# Substitutions in a nanobody against an LprI family protein

Our target was a lysozyme inhibitor LprI family protein from Enterobacterales: MSVKHRGKSMLFLVLFSALWLQQGRAASFDCAQAHTEDEVAVCHTPALNDLDVQMATEYRLLRGLVAMGQAGNMVDDQRQWLVARRRCGNQEACLLTRYRERLHQLNDVYQGLDRPR

Our starting binder was this nanobody: QVQLQESGGGLVQPGGSLRLSCTASESLSSLFLVGWYRQISGKERELVARILIRYGLTDYSDSVKGRFTITRDNTKNTVYLQMNSLKRGDTAVYYCNAKPSNGPSSSSIWGQGTQVTVSS

Backbone model:
């Protein structure tokens, strides 16, 4: 009777499917929905994925810390940066450079905030 | 490439004031950050003040807070450093620096510098 072996195989496939979905990296976008060359490269390159998580986290936090008009400028600057990232295609060196540039800019915004000392 | 031209340096007595100007060859909106640095003789170049052009956010070194003010005039493509209550320790060559909105973060543009001398 092969029914028990089929049941075990189906459970095994479901568990693998769930693990595969959970292995999707956290990024500024859903890696399961990545379809441009730059997005695919970010999802498949651990160094780029780490930079994207850092960048997205800093961007999101800073948007909540700046004044309303400044937040609008951050949205515009982020949009322009994403265009620059897309122009890299899948070229890792280009993508690394774009992420490091953006992280420096976000740090400059942070350093310009009026913070308690 | 953007070029920066500084002016406004000179000789002033302690307690006096000067205003430095840094004029860009292109619209300031093409720049992310403009800053003033100074080099005191025998020392490394140090940040004095900076402004994030699109955000209007400013940052000052502790040694100049309350005495120096950085501002911008987008219509003249110029960033100003108003220096009040000058001290002998402010004597230095002052440099304007800009970081473009697009390009490497290590890419920056320097002016030629303007001498500020505080002496009686």
């Amino acid at each position: 009777m092969s029914v028990k072996h089929r049941g075990k195989s189906m459970l095994f496939l479901v568990l693998f499917s769930a693990l595969w979905l959970q292995q999707g990296r956290a990024a500024s976008f859903d890696c399961a929905q990545a379809h441009t060359e730059d997005e695919v490269a970010v999802c498949h390159t651990p160094a780029l994925n780490d930079l994207d998580v850092q960048m997205a986290t800093e961007y999101r936090l800073l948007r909540g810390l700046v004044a309303m008009g400044q937040a609008g400028n951050m949205v515009d600057d982020q949009r322009q940066w994403l265009v620059a990232r897309r122009r890299c295609g899948n070229q890792e060196a280009c993508l690394l450079t774009r992420y490091r540039e953006r992280l420096h800019q976000l740090n400059d915004v942070y350093q310009g905030l009026d913070r308690p000392r | 490439q953007v070029q920066l031209q500084e002016s406004g340096g000179g000789l002033v007595q302690p307690g006096g004031s000067l205003r430095l100007s840094c004029t860009a060859s292109e619209s300031l909106s093409s720049l992310f950050l403009v800053g003033w640095y100074r080099q005191i003789s025998g020392k490394e170049r140090e940040l004095v003040a900076r402004i994030l052009i699109r955000y209007g956010l400013t940052d000052y070194s502790d040694s100049v807070k309350g005495r120096f003010t950085i501002t911008r005039d987008n219509t003249k493509n110029t960033v100003y450093l108003q220096m009040n209550s000058l001290k002998r320790g402010d004597t230095a060559v002052y440099y304007c620096n800009a970081k473009p909105s697009n390009g490497p973060s290590s890419s920056s543009i320097w002016g030629q510098g303007t001498q500020v001398t505080v002496s009686s």

Residues are numbered sequentially along each chain, without an antibody numbering scheme. Nothing was measured at the bench; every structure and every effect on binding was computed.

The site was largely helical. The binder's CDR2 lay across target residues Gln70, Asn73, Met74 and Asp77 and reached Asp108, Val109 and Gly112. CDR1 and CDR3 met the target's Gln105, while the binder's Arg50 and Lys99 formed salt bridges with the target's Asp108.

## Y55R+L57F

With Y55R+L57F present, the binder's hold on the target was predicted to loosen greatly. In CDR2, Tyr55 had rested against target Gln70, Asn73, Met74 and Val109 and hydrogen-bonded to Asp77, while binder Leu57 had touched target Gln70 and Gly112. The variant could not be placed reliably, and neither substitution could be blamed alone. The starting design stayed.

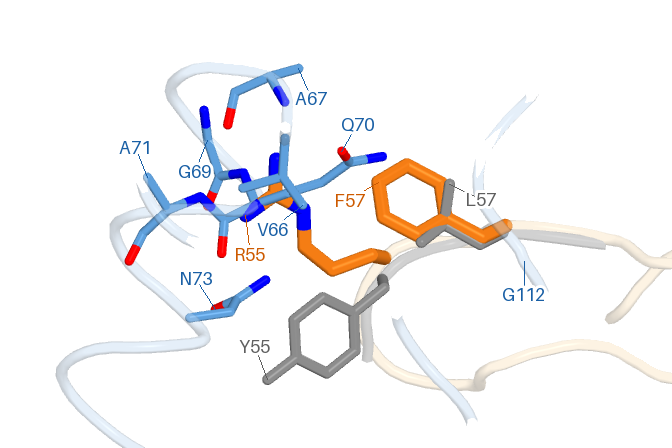
Y55R+L57F laid onto the earlier pose, with old side chains gray, new ones orange, and target residues including Gln70, Asn73 and Gly112 blue. Each close-up shows one of several predicted models, with close polar atoms joined by dashes; the discussion ignores those that don't recur across predictions.

## S106Y

For the binder carrying S106Y, predicted association was on par with the starting design. In CDR3, Ser106 had lacked a consistent partner. Tyrosine reached target Glu101, but binder Arg50 lost its hydrogen bond to the backbone of target Asp108. Gain and loss may have cancelled, and the variant was set aside.

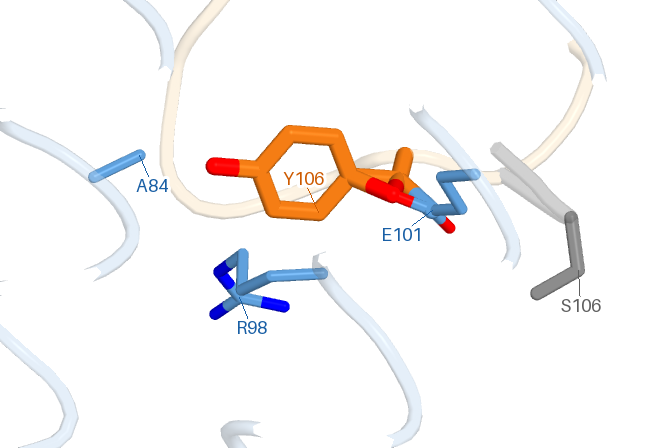
S106Y near target Ala84, Arg98 and Glu101, with the old binder laid onto the new pose.

## F32M

With F32M in place, modelled engagement of the target was far worse. Phe32, in CDR1, had leaned on target Gln105, and with methionine no dependable pose emerged. Perhaps a flexible chain could not replace the support of a flat ring. Phenylalanine stayed.

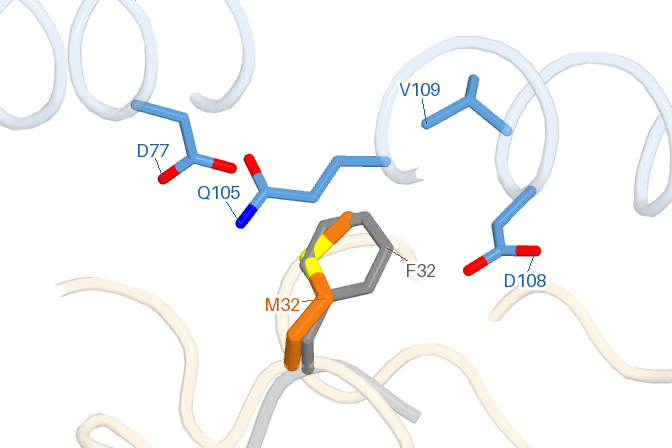
F32M beside target Gln105, Asp108 and Val109.

## S101V

S101V was worth a look because it left predicted binding about where it was. This CDR3 position hydrogen-bonded to target Gln105 through its backbone, which valine also did, probably explaining the tolerance. The substitution was not kept.

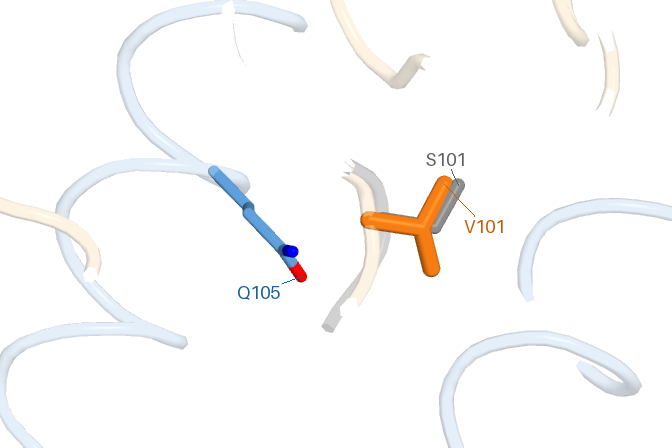
S101V beside target Gln105.

## L33R

The binder with L33R was expected to bind more avidly than the best design so far. In CDR1, Leu33 had only grazed target Asp108, whereas the long, positive arginine formed a salt bridge with it. Binder Leu57 also gained contact with target Val109, although binder Arg50 lost its bond to the target backbone. The new charge pair plausibly outweighed that loss, and L33R was carried forward.

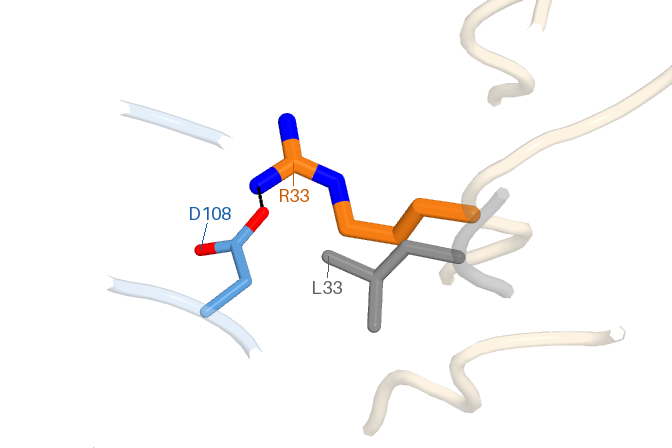
L33R beside target Asp108.

## G103S

Once G103S was added, the binder's hold was predicted to tighten. Glycine and serine at this CDR3 position both hydrogen-bonded through their backbone to target Arg98. Meanwhile, target Glu101 gained a salt bridge with binder Lys99 and lost a bond to the backbone of binder Ser106. Serine, being less flexible, may have steadied the loop. L33R+G103S became the best design so far.

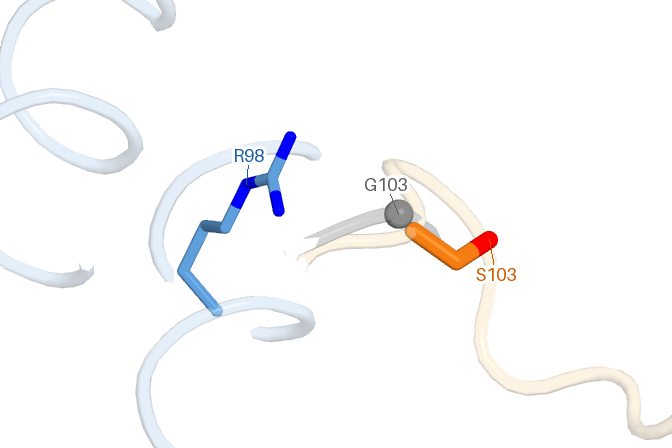
G103S beside target Arg98.

## F32P

For the binder carrying F32P, computed association was strongly disfavored relative to that design. Binder Phe32 had been lying against target Gln105 and Asp108; proline made no lasting contact. The pose shifted, and binder Arg54 lost a hydrogen bond to target Asn73. New CDR3 contacts with target His104 and Gln105 apparently could not make up for the missing aromatic ring, and the variant was dropped.

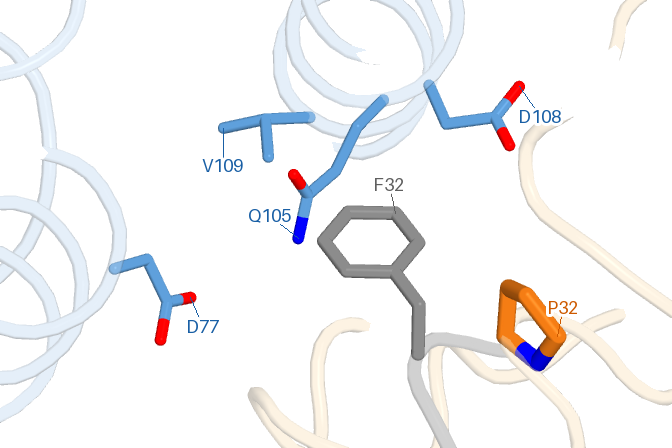
F32P beside target Gln105, Asp108 and Val109.

## F32Y

With F32Y in place, the model had the target engaged far worse than by the best design so far. Tyrosine preserved the packing against target Gln105 and Asp108 and added a hydrogen bond to the Gln105 backbone. But CDR3 lost backbone hydrogen bonds, from Ser101 to target Gln105 and from Asn102 and Ser103 to target Arg98. Accommodating the hydroxyl may have disturbed that loop, so a local gain came at a wider cost. Phe32 remained.

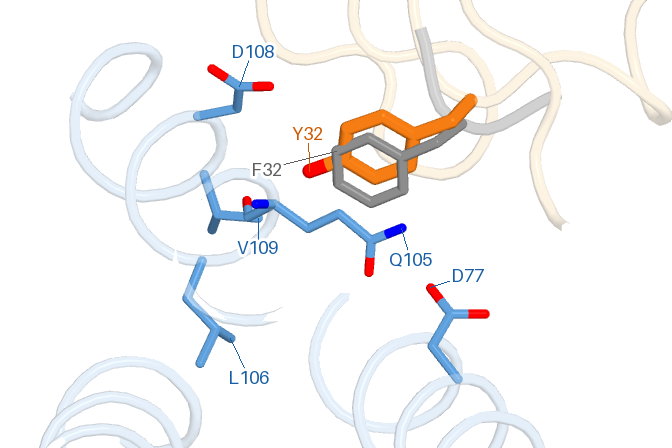
F32Y beside target Gln105, Leu106 and Asp108.

## D59I

D59I was of interest because it hardly moved predicted binding. In CDR2, Asp59 had only brushed target Arg115. Isoleucine settled against target Gln111 and Gly112, and binder Leu57 picked up target Gln70. The contacts did not explain why this extra packing brought no benefit. Asp59 stayed.

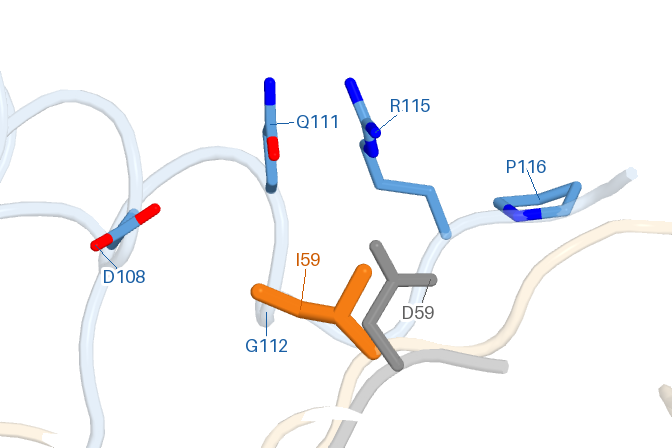
D59I near target Gln111, Gly112 and Arg115.

## Y55Q

The binder with Y55Q was expected to bind far less avidly. Glutamine kept a hydrogen bond to target Asp77, but gave up tyrosine's packing against target Gln70, Asn73, Met74 and Val109, along with the backbone bond to Gln70. This suggested that the patch needed the broad ring as well as a polar tip. The variant was discarded.

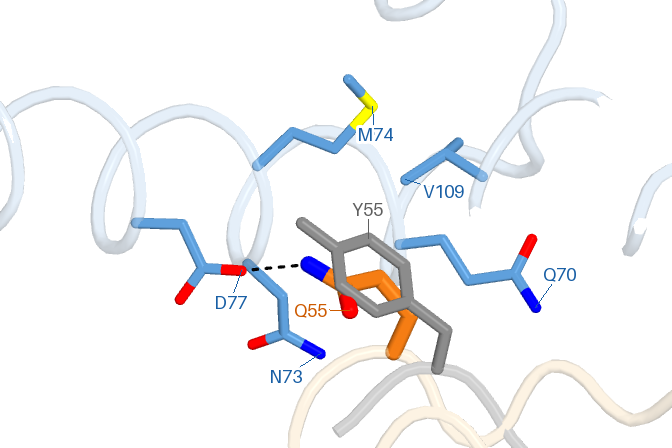
Y55Q among target Gln70, Asn73, Met74, Asp77 and Val109.

## S105T

With S105T present, the binder's predicted hold stayed about the same. In CDR3, Ser105 had skimmed target Thr97, and threonine merely skimmed Thr97 and Glu101. Binder Arg50 regained its bond to the target backbone, but the added methyl seemed to have little to grip. It was not retained.

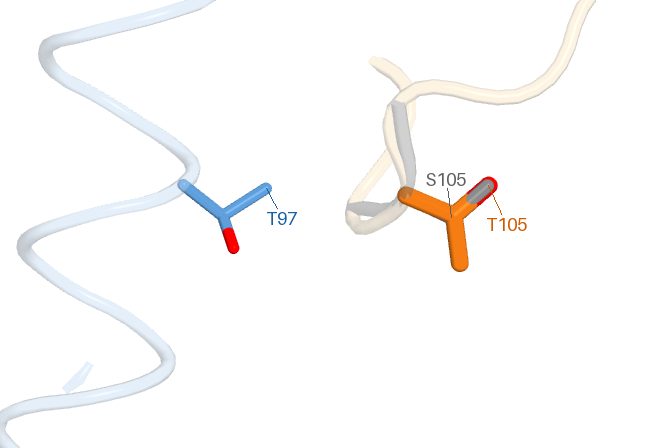
S105T near target Thr97.

## N102Q

For the binder carrying N102Q, modelled association was comparable to the best design so far. This CDR3 residue traded a backbone hydrogen bond to target Arg98 for packing of the longer glutamine against target Gln80. The exchange looked roughly even, and Asn102 stayed.

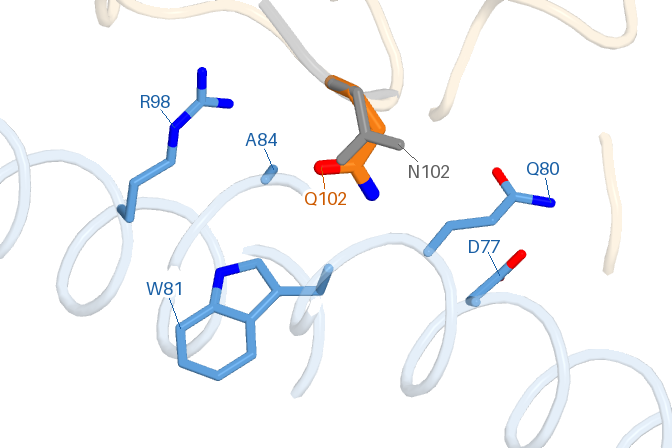
N102Q near target Gln80, Ala84 and Arg98.

## R50D+S103H

With R50D+S103H in place, predicted engagement was far worse. In CDR2, Arg50 had formed a salt bridge with target Asp108; aspartate found no stable partner, and binder Arg33 lost its bridge too. In CDR3, His103 only grazed target Glu101, and the backbone bonds from binder positions 102 and 103 to target Arg98 disappeared. Repulsion between the aspartates was a plausible cause, but the effects of the substitutions could not be separated. Neither was kept.

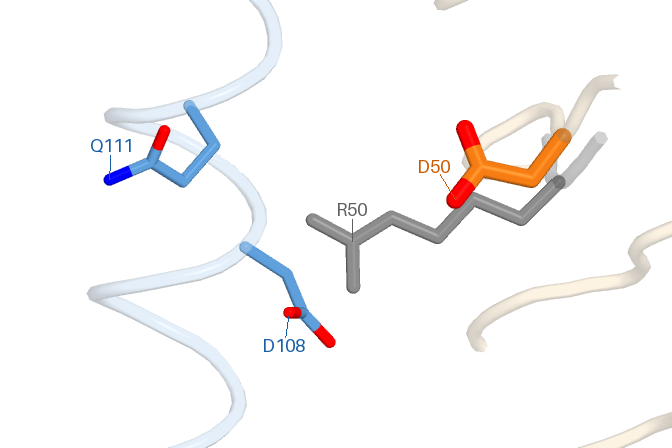
R50D beside target Asp108 and Gln111.

## R50F

R50F deserved attention because it impaired predicted binding. Phenylalanine lay against target Asp108 and Gln111 but could not reproduce arginine's salt bridge. Binder Lys99 also lost its bridge to target Glu101, and binder Asn102 its bond to target Arg98. Nonpolar bulk seemed a poor substitute for positive charge here, and Arg50 stayed.

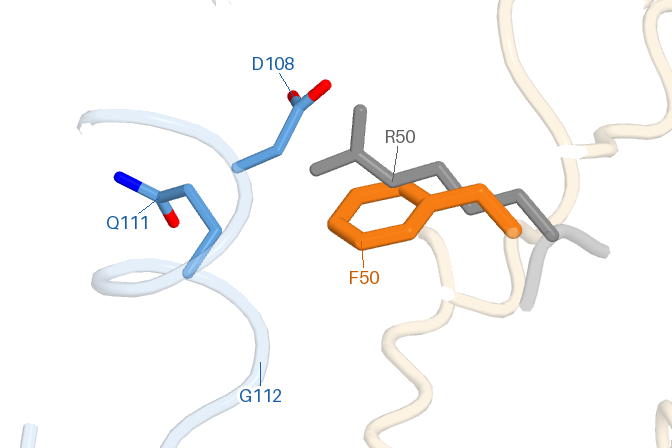
R50F beside target Asp108, Gln111 and Gly112.

## R54H

The binder with R54H was expected to bind more avidly than the best design so far. In CDR2, Arg54 had hydrogen-bonded to target Asn73 and formed a salt bridge with target Asp77. Histidine kept the backbone bond to Asn73, lost the side-chain one, and met Asp77 with a hydrogen bond. Those contacts alone did not explain the gain, though a shorter side chain may cost less to hold still. R54H joined L33R+G103S.

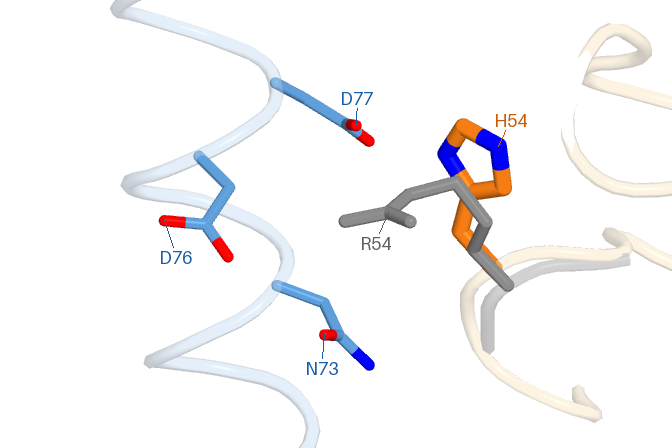
R54H beside target Asn73, Asp76 and Asp77.

## S105G+S106Y

Provided S105G+S106Y was present, the binder's hold was predicted to tighten. Both CDR3 serines had only skimmed target Thr97 and Glu101, as Gly105 still did. Tyr106, however, lay along target Glu101, His104, Gln105 and Asp108 and hydrogen-bonded to Asp108. The loop's contacts rearranged, with binder Pro104 now against target Arg98, while the salt bridges from binder Arg50 to target Asp108 and binder Lys99 to target Glu101 were lost.

Recall that S106Y alone had made little difference. Glycine may have let the ring settle along the helix, but the intervening substitutions could also have mattered. The pair was kept.

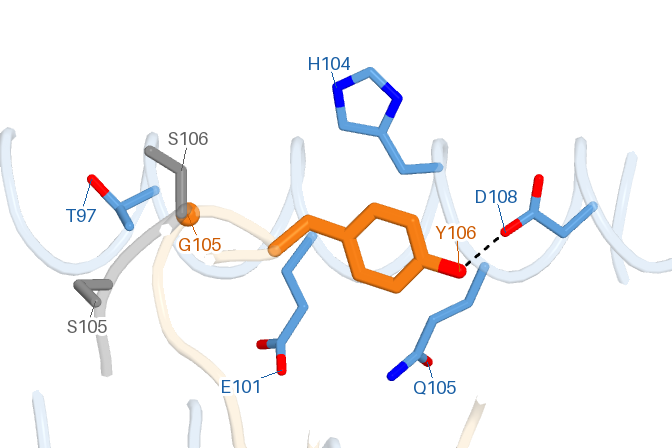
S105G+S106Y near target Thr97, Glu101, His104, Gln105 and Asp108.

## L33R+R54H+G103S+S105G+S106Y

The best design overall had a confidently modelled interface and was predicted to bind far better than the start: QVQLQESGGGLVQPGGSLRLSCTASESLSSLFRVGWYRQISGKERELVARILIHYGLTDYSDSVKGRFTITRDNTKNTVYLQMNSLKRGDTAVYYCNAKPSNSPGYSSIWGQGTQVTVSS

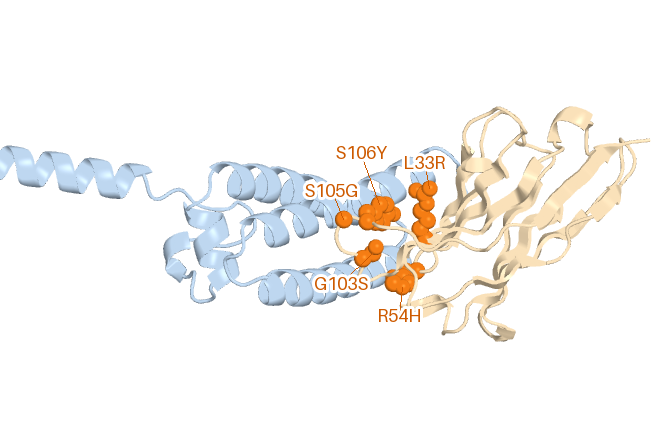
The final complex, with the target pale blue, the binder pale orange, and side chains that differ from the start as orange spheres.

So what did this target want? The predictions favored aromatic rings against its helices: binder Phe32 on target Gln105, binder Tyr55 among target Gln70, Met74 and Val109, and binder Tyr106, accompanied by Gly105, along the stretch from target Glu101 to Asp108. They favored arginines at binder positions 33 and 50 facing the acidic Asp108, histidine at 54 facing target Asp77, and serine at 103 in the loop that met target Arg98 and Glu101.

Binder positions 59, 101 and 102 tolerated the substitutions tried, without benefit. The predictions argued against replacing Phe32, even with tyrosine, against removing the ring at 55, and against giving up the positive side chain at 50.